# Design review: a minibinder against a bacterial phosphatase family protein

The target was a bacterial low molecular weight phosphatase family protein.

Target sequence: MIEAAVLRSLAPKHILFLCVANSARSQMGEGIARSMASEVVRISSAGSEPTVVHPQAINALSEVGIDISGHASSEAISVEGTVDAVITLCAEEVCPAWLEPAWRLHWGLPDPAHSGDTLEQEVTAFRAVRDELIRRLTVLFLGTCE

Starting binder sequence: DEEMEELVRELFGELSPETLAEFLREFLEEEEEELEEDLALVAAGAMFAYMRRNGMPLTTFTYDSNDPEFREEVREFAREFLAVLEAQ

Predicted structure:
Amino acid sequence: MIEAAVLRSLAPKHILFLCVANSARSQMGEGIARSMASEVVRISSAGSEPTVVHPQAINALSEVGIDISGHASSEAISVEGTVDAVITLCAEEVCPAWLEPAWRLHWGLPDPAHSGDTLEQEVTAFRAVRDELIRRLTVLFLGTCE
Amino acid sequence: DEEMEELVRELFGELSPETLAEFLREFLEEEEEELEEDLALVAAGAMFAYMRRNGMPLTTFTYDSNDPEFREEVREFAREFLAVLEAQ
Repeated sequence: MIEAAVLRSLAPKHILFLCVANSARSQMGEGIARSMASEVVRISSAGSEPTVVHPQAINALSEVGIDISGHASSEAISVEGTVDAVITLCAEEVCPAWLEPAWRLHWGLPDPAHSGDTLEQEVTAFRAVRDELIRRLTVLFLGTCE
Repeated sequence: DEEMEELVRELFGELSPETLAEFLREFLEEEEEELEEDLALVAAGAMFAYMRRNGMPLTTFTYDSNDPEFREEVREFAREFLAVLEAQ
């Protein structure tokens, strides 16, 4: 709750989700946040070593009615405009540094692409990350008990 | 939940050197671990907001609820920031 209250009091106009690959965690974060945030708030995602949007990230969000199939993986340096808040999502790997002034939240979430040996384990991991992001972003954008 | 959220709204709404200094003194005196972590998050946010609103060089904090060093990093900076506020 306090995390959400502070962020809302800062009134960010541009929120960036950042991880290494910008394929899973930050893409899911962007898609979920976009579905909740006011349309005047810009939501972006990026990575320090961008790849492609992960098919299981697309599938996991599709299950809850969020379409990120048109998203692309982008480098953090290419993000345009002032970023007011950065949410970093790396858990055990070194997160990219954001060198410009911004409010920073670190939501270390396990990399779902490297969390299991079977397809079922991978799907479960993507769903777990999705659900945790929904929980946290709901509190940030929608969930006050006012 | 509601008391701390109201504290945040009041503090950020009237973020003067005096109100921020008062908050930082209370934060630095707090010893209950859970409350101290909440207050550290508020303190970091308030100092960031204050620096931004006043055109000061920004010091950026990274909030991570699982980082045991966050509270101490904020406390260390807050001691220095409080001294600046009190010197006017």

All structures and outcomes here are computed predictions, and none was measured in an experiment.

## The first helix and the loop beside the target's strand

D1→I with D64→Q, applied to the starting binder, yielded a looser predicted binder. At the N-terminus, I1 only grazed target M1 and I2, where the aspartate had grazed M1. In the loop, Q64 lay against target H106 as D64 had. These contacts did not explain the loss, and neither substitution was tested alone. The starting design remained the parent sequence.

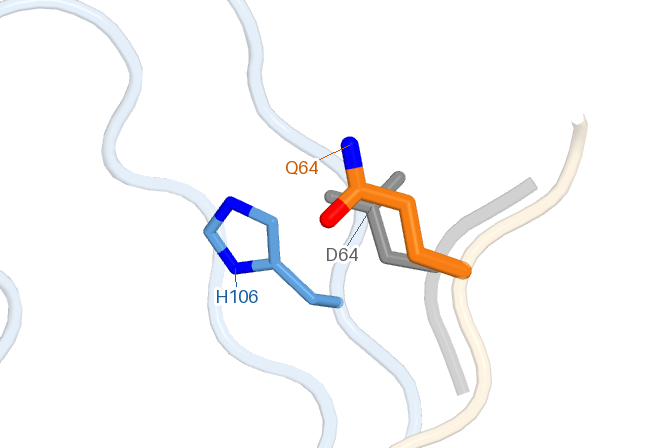
D64→Q beside target H106, with the old side chain in gray, the new one in orange and the target in blue. Here and below, any dashes link polar atoms that lie close in one sampled model; the text counts only contacts that most of the models share.

T60→W left the design an about equally good binder in the prediction. The tryptophan kept this loop position's contact with target R104 and also reached P101. The added surface brought no evident benefit, and T60 stayed.

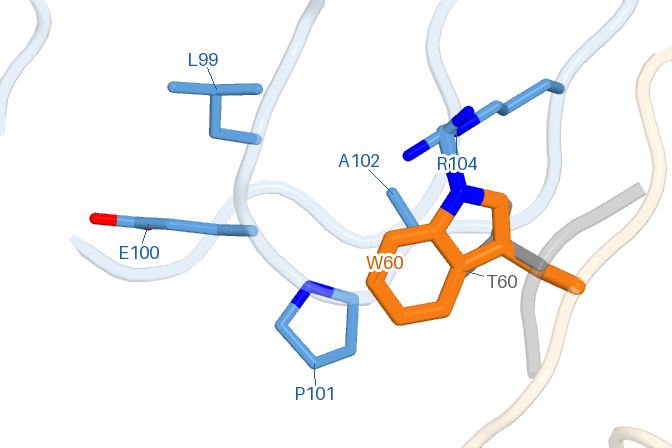
T60→W near target P101, A102 and R104.

E5→Y with V8→I, when placed in the first helix of the parent sequence, favorably shifted predicted binding. E5 had only skimmed the target, whereas Y5 hydrogen-bonded to the backbone of target M1 and rested against I2 and A5. I8 met target I2 where valine had met A5 and V6, and binder F12 lost contact with target L10. An aromatic ring with a hydroxyl plausibly suited this nonpolar patch and its exposed backbone, although the two contributions were not separated here. Both substitutions were carried forward.

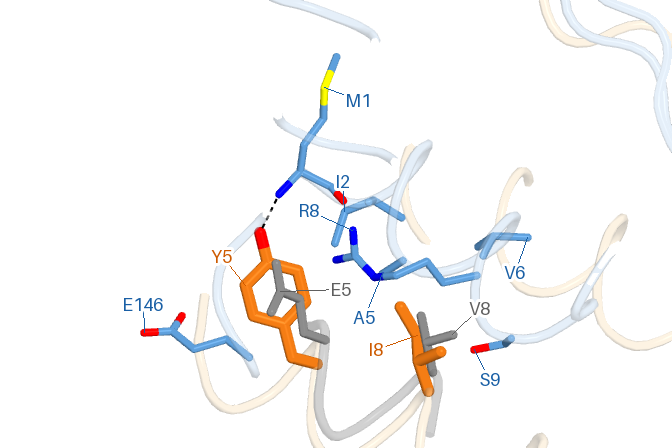
E5→Y and V8→I with target M1, I2, A5, V6 and their neighbors.

## The third and fourth helices

L41→V with V42→I was evaluated for its effect on binding, and the computed call was favorable. In the third helix, L41 had contacted target I2, E3 and W103, while the smaller V41 contacted E3 and V6. I42 settled against target I2, which V42 had hardly reached. Elsewhere, binder I8 gained target V6, and binder T60 formed a hydrogen bond to target R104. Redistributing nonpolar bulk may have improved the fit against the target helix. The pair joined the parent sequence.

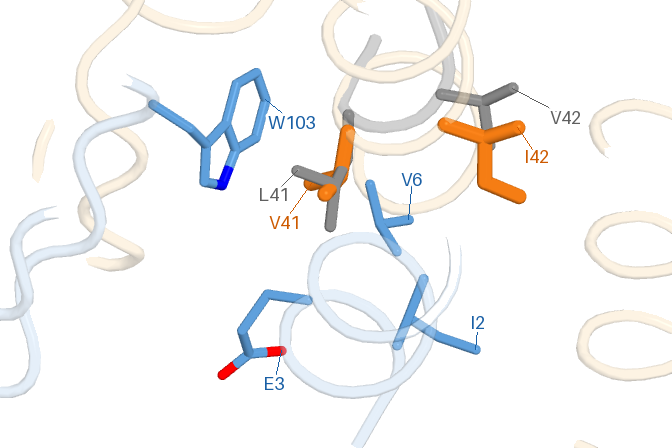
L41→V and V42→I with target I2, E3, V6 and W103.

F70→Y, in the fourth helix, yielded a tighter modelled binder. Neither residue made lasting contact with the target. Binder Y5 gained side-chain contact with target M1, while binder I8 and L58 lost target I2 and P101, respectively. The effect was presumably indirect, as these changes offered no clear explanation. Y70 was kept.

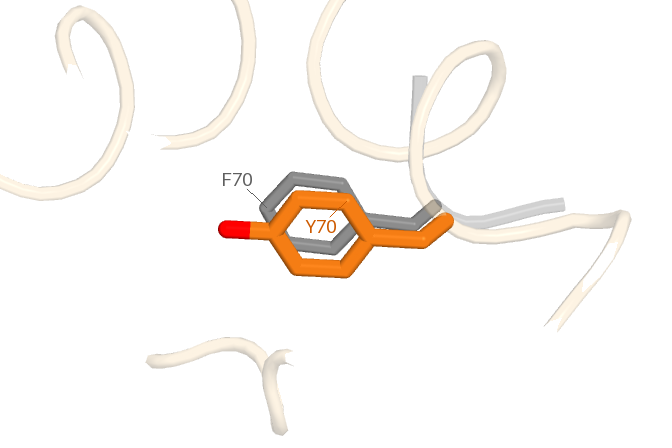
F70→Y, with no target residue close enough to draw.

## The helical face and the adjoining loop

I8→Y left the design a much weaker predicted binder. The tyrosine retained the contacts with target A5 and V6 and added hydrogen bonds to S9 and the A5 backbone. In the loop, however, the hydrogen bonds from binder T60 to target R104 and from binder Y63 to target H106 disappeared, as did the contact of binder D64 with H106. Binder Y63 and N66 instead gained contacts with target W103 and H106, respectively. The large ring may have displaced the binder enough to disturb the loop, so I8 stayed.

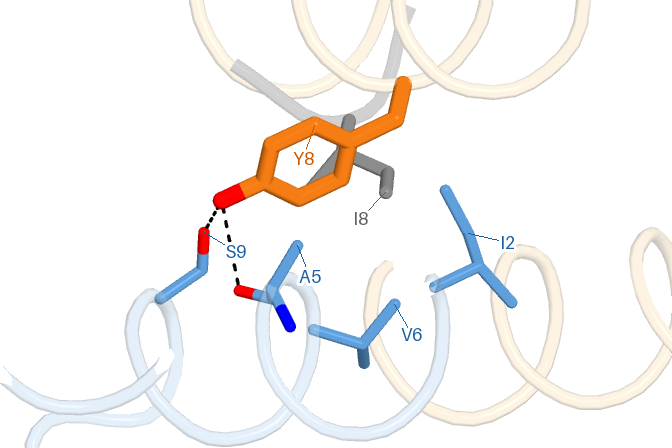
I8→Y with target I2, A5, V6 and S9.

F12→H, placed in the parent sequence, unfavorably shifted computed binding. Histidine stayed against target S9 and added a hydrogen bond to it, and binder L58 regained target P101. The new bond may not have repaid the cost of removing water from a more polar ring. F12 was retained.

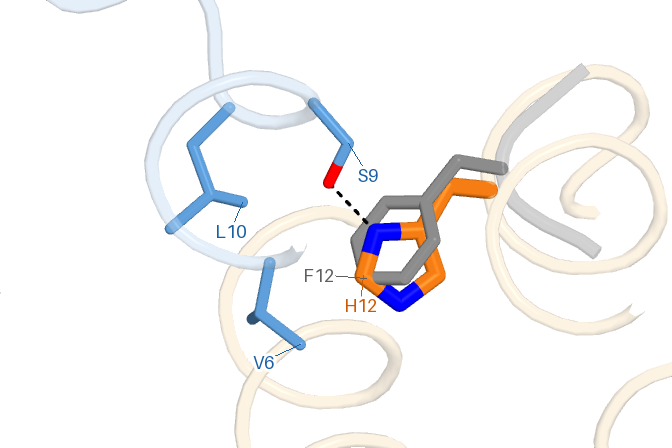
F12→H with target V6, S9 and L10.

For L58→R with Y63→F, both in the loop, the predicted effect on binding was unfavorable. R58, like the leucine, only brushed target P101. F63 preserved the tyrosine's contacts with target E3 and L105 and its backbone hydrogen bonds to R104 and H106. The contacts did not reveal whether the new charge or the missing hydroxyl mattered, and the variant was dropped.

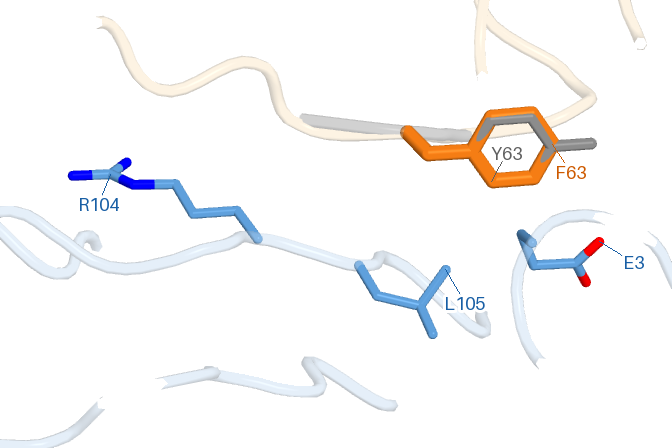
Y63→F with target E3, R104 and L105.

M4→S, in the first helix, yielded a looser predicted binder. Serine still touched target I2, and binder I8 and L58 regained target I2 and P101, respectively. A small polar side chain probably covered the target's isoleucine less well than methionine, which was kept.

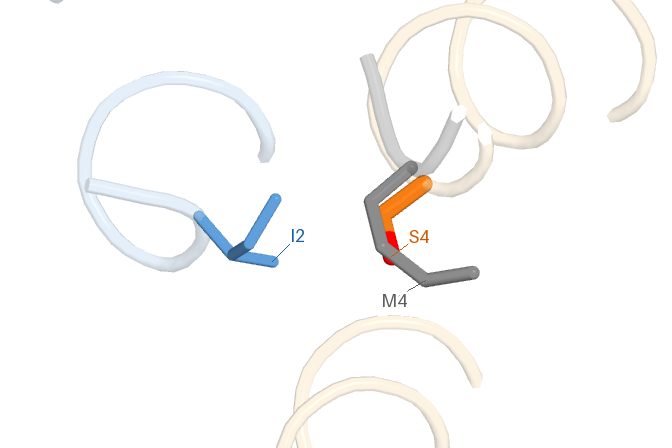
M4→S beside target I2.

E37→G with D67→N left the modelled binder about as good as before. Neither position, one in the third helix and one in the loop, engaged the target consistently before or after. Binder L58 regained target P101 without apparent benefit, and the parent sequence was unchanged.

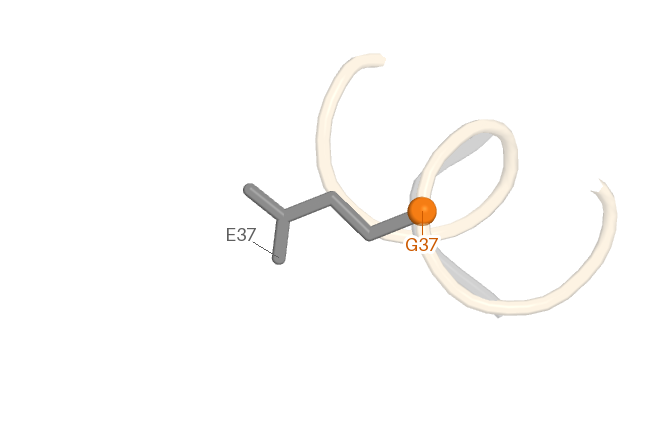
E37→G, with no target residue close enough to draw.

## Around target L10 and W103

F48→W with D64→L shifted predicted binding very unfavorably. In the third helix, F48 had nestled among target L10, A102 and W103, and tryptophan lost A102. L64 exchanged the aspartate's contact with target H106 for a backbone hydrogen bond to R104. The binder moved on the target, so that its M4 lost target I2 and its Y5 lost target M1. The larger ring may have fitted poorly, or the loop may have slipped along the strand. Neither substitution was kept.

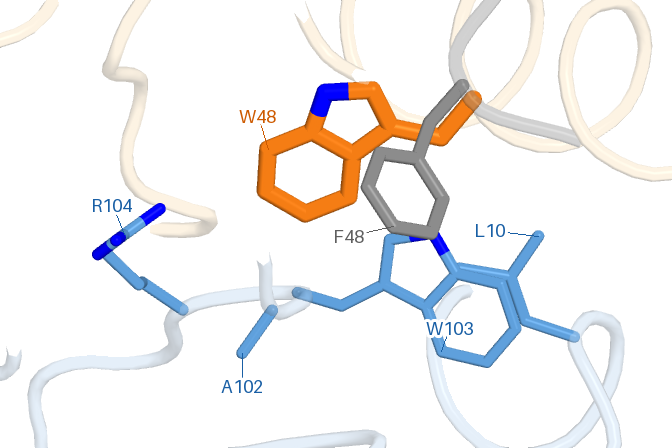
F48→W with target L10, A102, W103 and R104.

G45→A with F48→A was evaluated in the third helix, and the computed call was strongly unfavorable. A45 made fuller contact with target V6, L10 and W103 than glycine had, but A48 kept only a glancing contact with W103. Loss of the aromatic ring was the likelier cause, though crowding at position 45 could not be excluded. The variant was set aside.

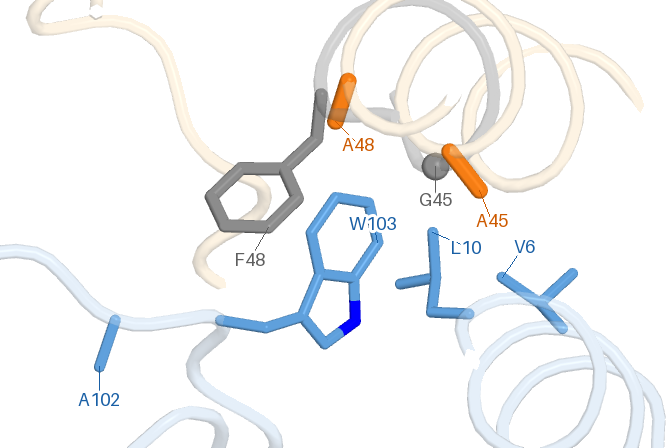
G45→A and F48→A with target V6, L10, A102 and W103.

## The target's strand edge and N-terminal helix

F12→D with Y63→A yielded a far looser predicted binder. D12 still touched target S9. A63 kept the backbone hydrogen bonds to target R104 and H106 but traded E3 and L105 for W103, while binder D64 came close to the like-charged target E3. Removing the aromatic rings and introducing repulsion could both have contributed, and the parent sequence stood.

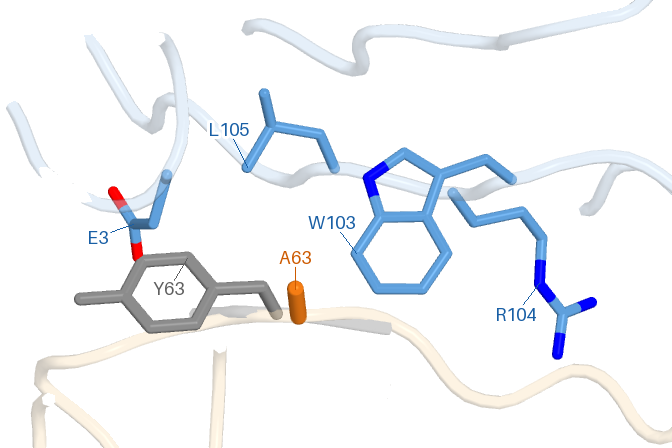
Y63→A with target E3, W103, R104 and L105.

M4→Y left the design a weaker binder in the model. Tyrosine kept the contact with target I2, and binder I8 and L58 gained the same contacts as in the serine variant. Since both a smaller and a larger residue fared worse, methionine's flexible nonpolar chain seemed the better match and was retained.

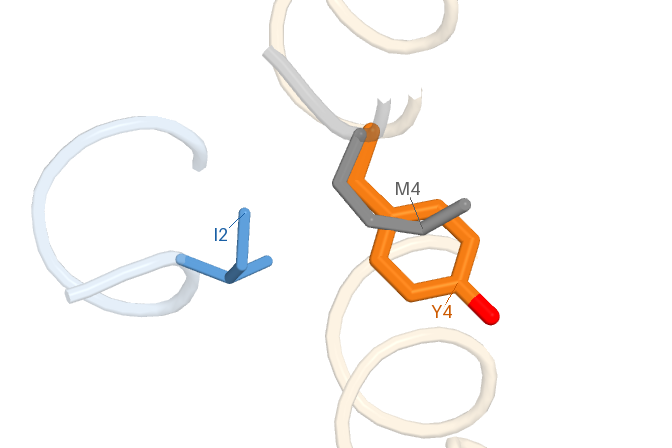
M4→Y beside target I2.

T60→E with Y63→L, placed in the loop, unfavorably shifted expected binding. Neither new residue held a stable target contact. The hydrogen bonds to target R104 and H106 were gone, and binder T62 also lost R104. Glutamate formed no salt bridge with that arginine despite their opposite charges. The loop appeared to have left the strand, and the pair was not adopted.

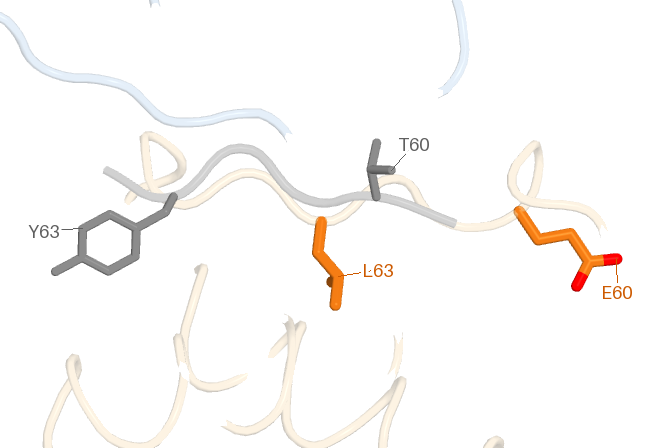
Y63→L and T60→E, with the earlier binder laid onto the variant's pose and no target residue close enough to draw.

For G45→P with R52→P, the computed call on binding was strongly unfavorable. G45 had lain lightly against target V6, L10 and W103, and R52 had hydrogen-bonded to the backbone of target L10. The variant could not be placed reliably on the target and was discarded. Proline lacks the backbone NH that helical hydrogen bonding requires, so the third helix was probably disrupted.

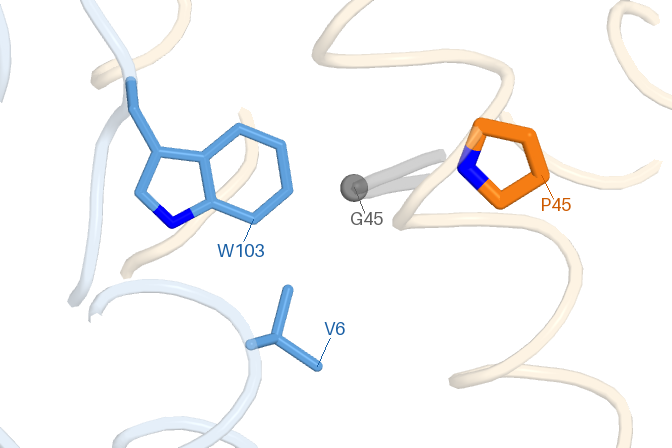
G45→P near target V6 and W103, with the variant laid onto the earlier design's pose.

Y5→L, applied to the parent sequence, yielded a far looser predicted binder. Leucine kept only target T144, losing the hydrogen bond to M1 and the contacts with M1, I2 and A5. Binder T60 also lost its hydrogen bond to target R104, and binder Y63 lost target L105. Nonpolar character alone appeared insufficient without tyrosine's reach and hydroxyl, and Y5 stayed.

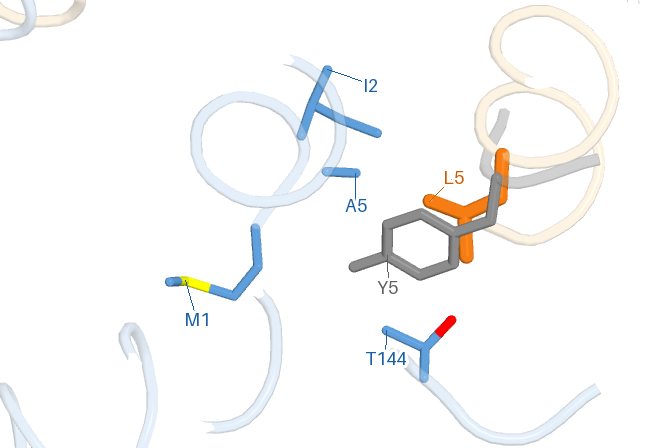
Y5→L with target M1, I2, A5 and T144.

## The whole interface

The best design carried E5→Y, V8→I, L41→V, V42→I and F70→Y. It was predicted to bind far better than the starting design, with a confidently modelled interface.

Final binder sequence: DEEMYELIRELFGELSPETLAEFLREFLEEEEEELEEDLAVIAAGAMFAYMRRNGMPLTTFTYDSNDPEYREEVREFAREFLAVLEAQ

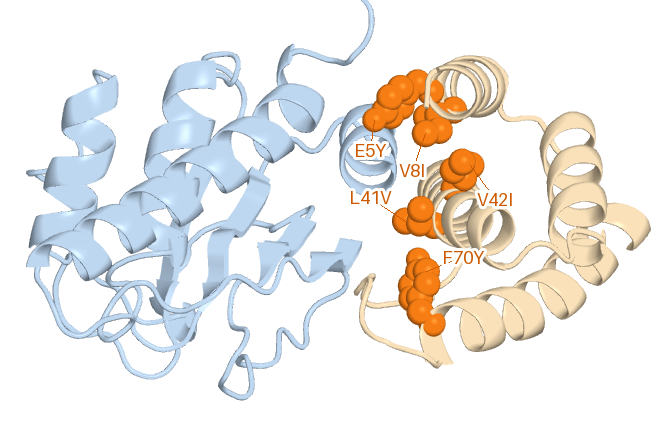
The final complex, with the target in pale blue, the binder in pale orange and side chains that differ from the start as orange spheres.

The predictions favored close-fitting, largely nonpolar cover for the target's N-terminal helix. On the binder, that meant methionine at 4, tyrosine at 5 reaching the target's M1 backbone, phenylalanine at 12, and branched aliphatic residues at 8, 41 and 42. Binder F48 lay among target L10, A102 and W103, with R52 bonded to the L10 backbone. Along the strand, the favored loop paired the backbone of binder Y63 with target R104 and H106 and set its ring against E3 and L105, supported by binder T60, T62 and D64. The evidence for positions 41, 42, 48, 52, 63 and 64 came only from paired substitutions. Tyrosine was also preferred at 70, outside the contact surface.

The predictions disfavored tyrosine at 8, leucine at 5, serine or tyrosine at 4, polar residues at 12, and prolines in the third helix. They gave no reward for a new local hydrogen bond when it came at the expense of nonpolar cover or of the loop's pairing with the target strand.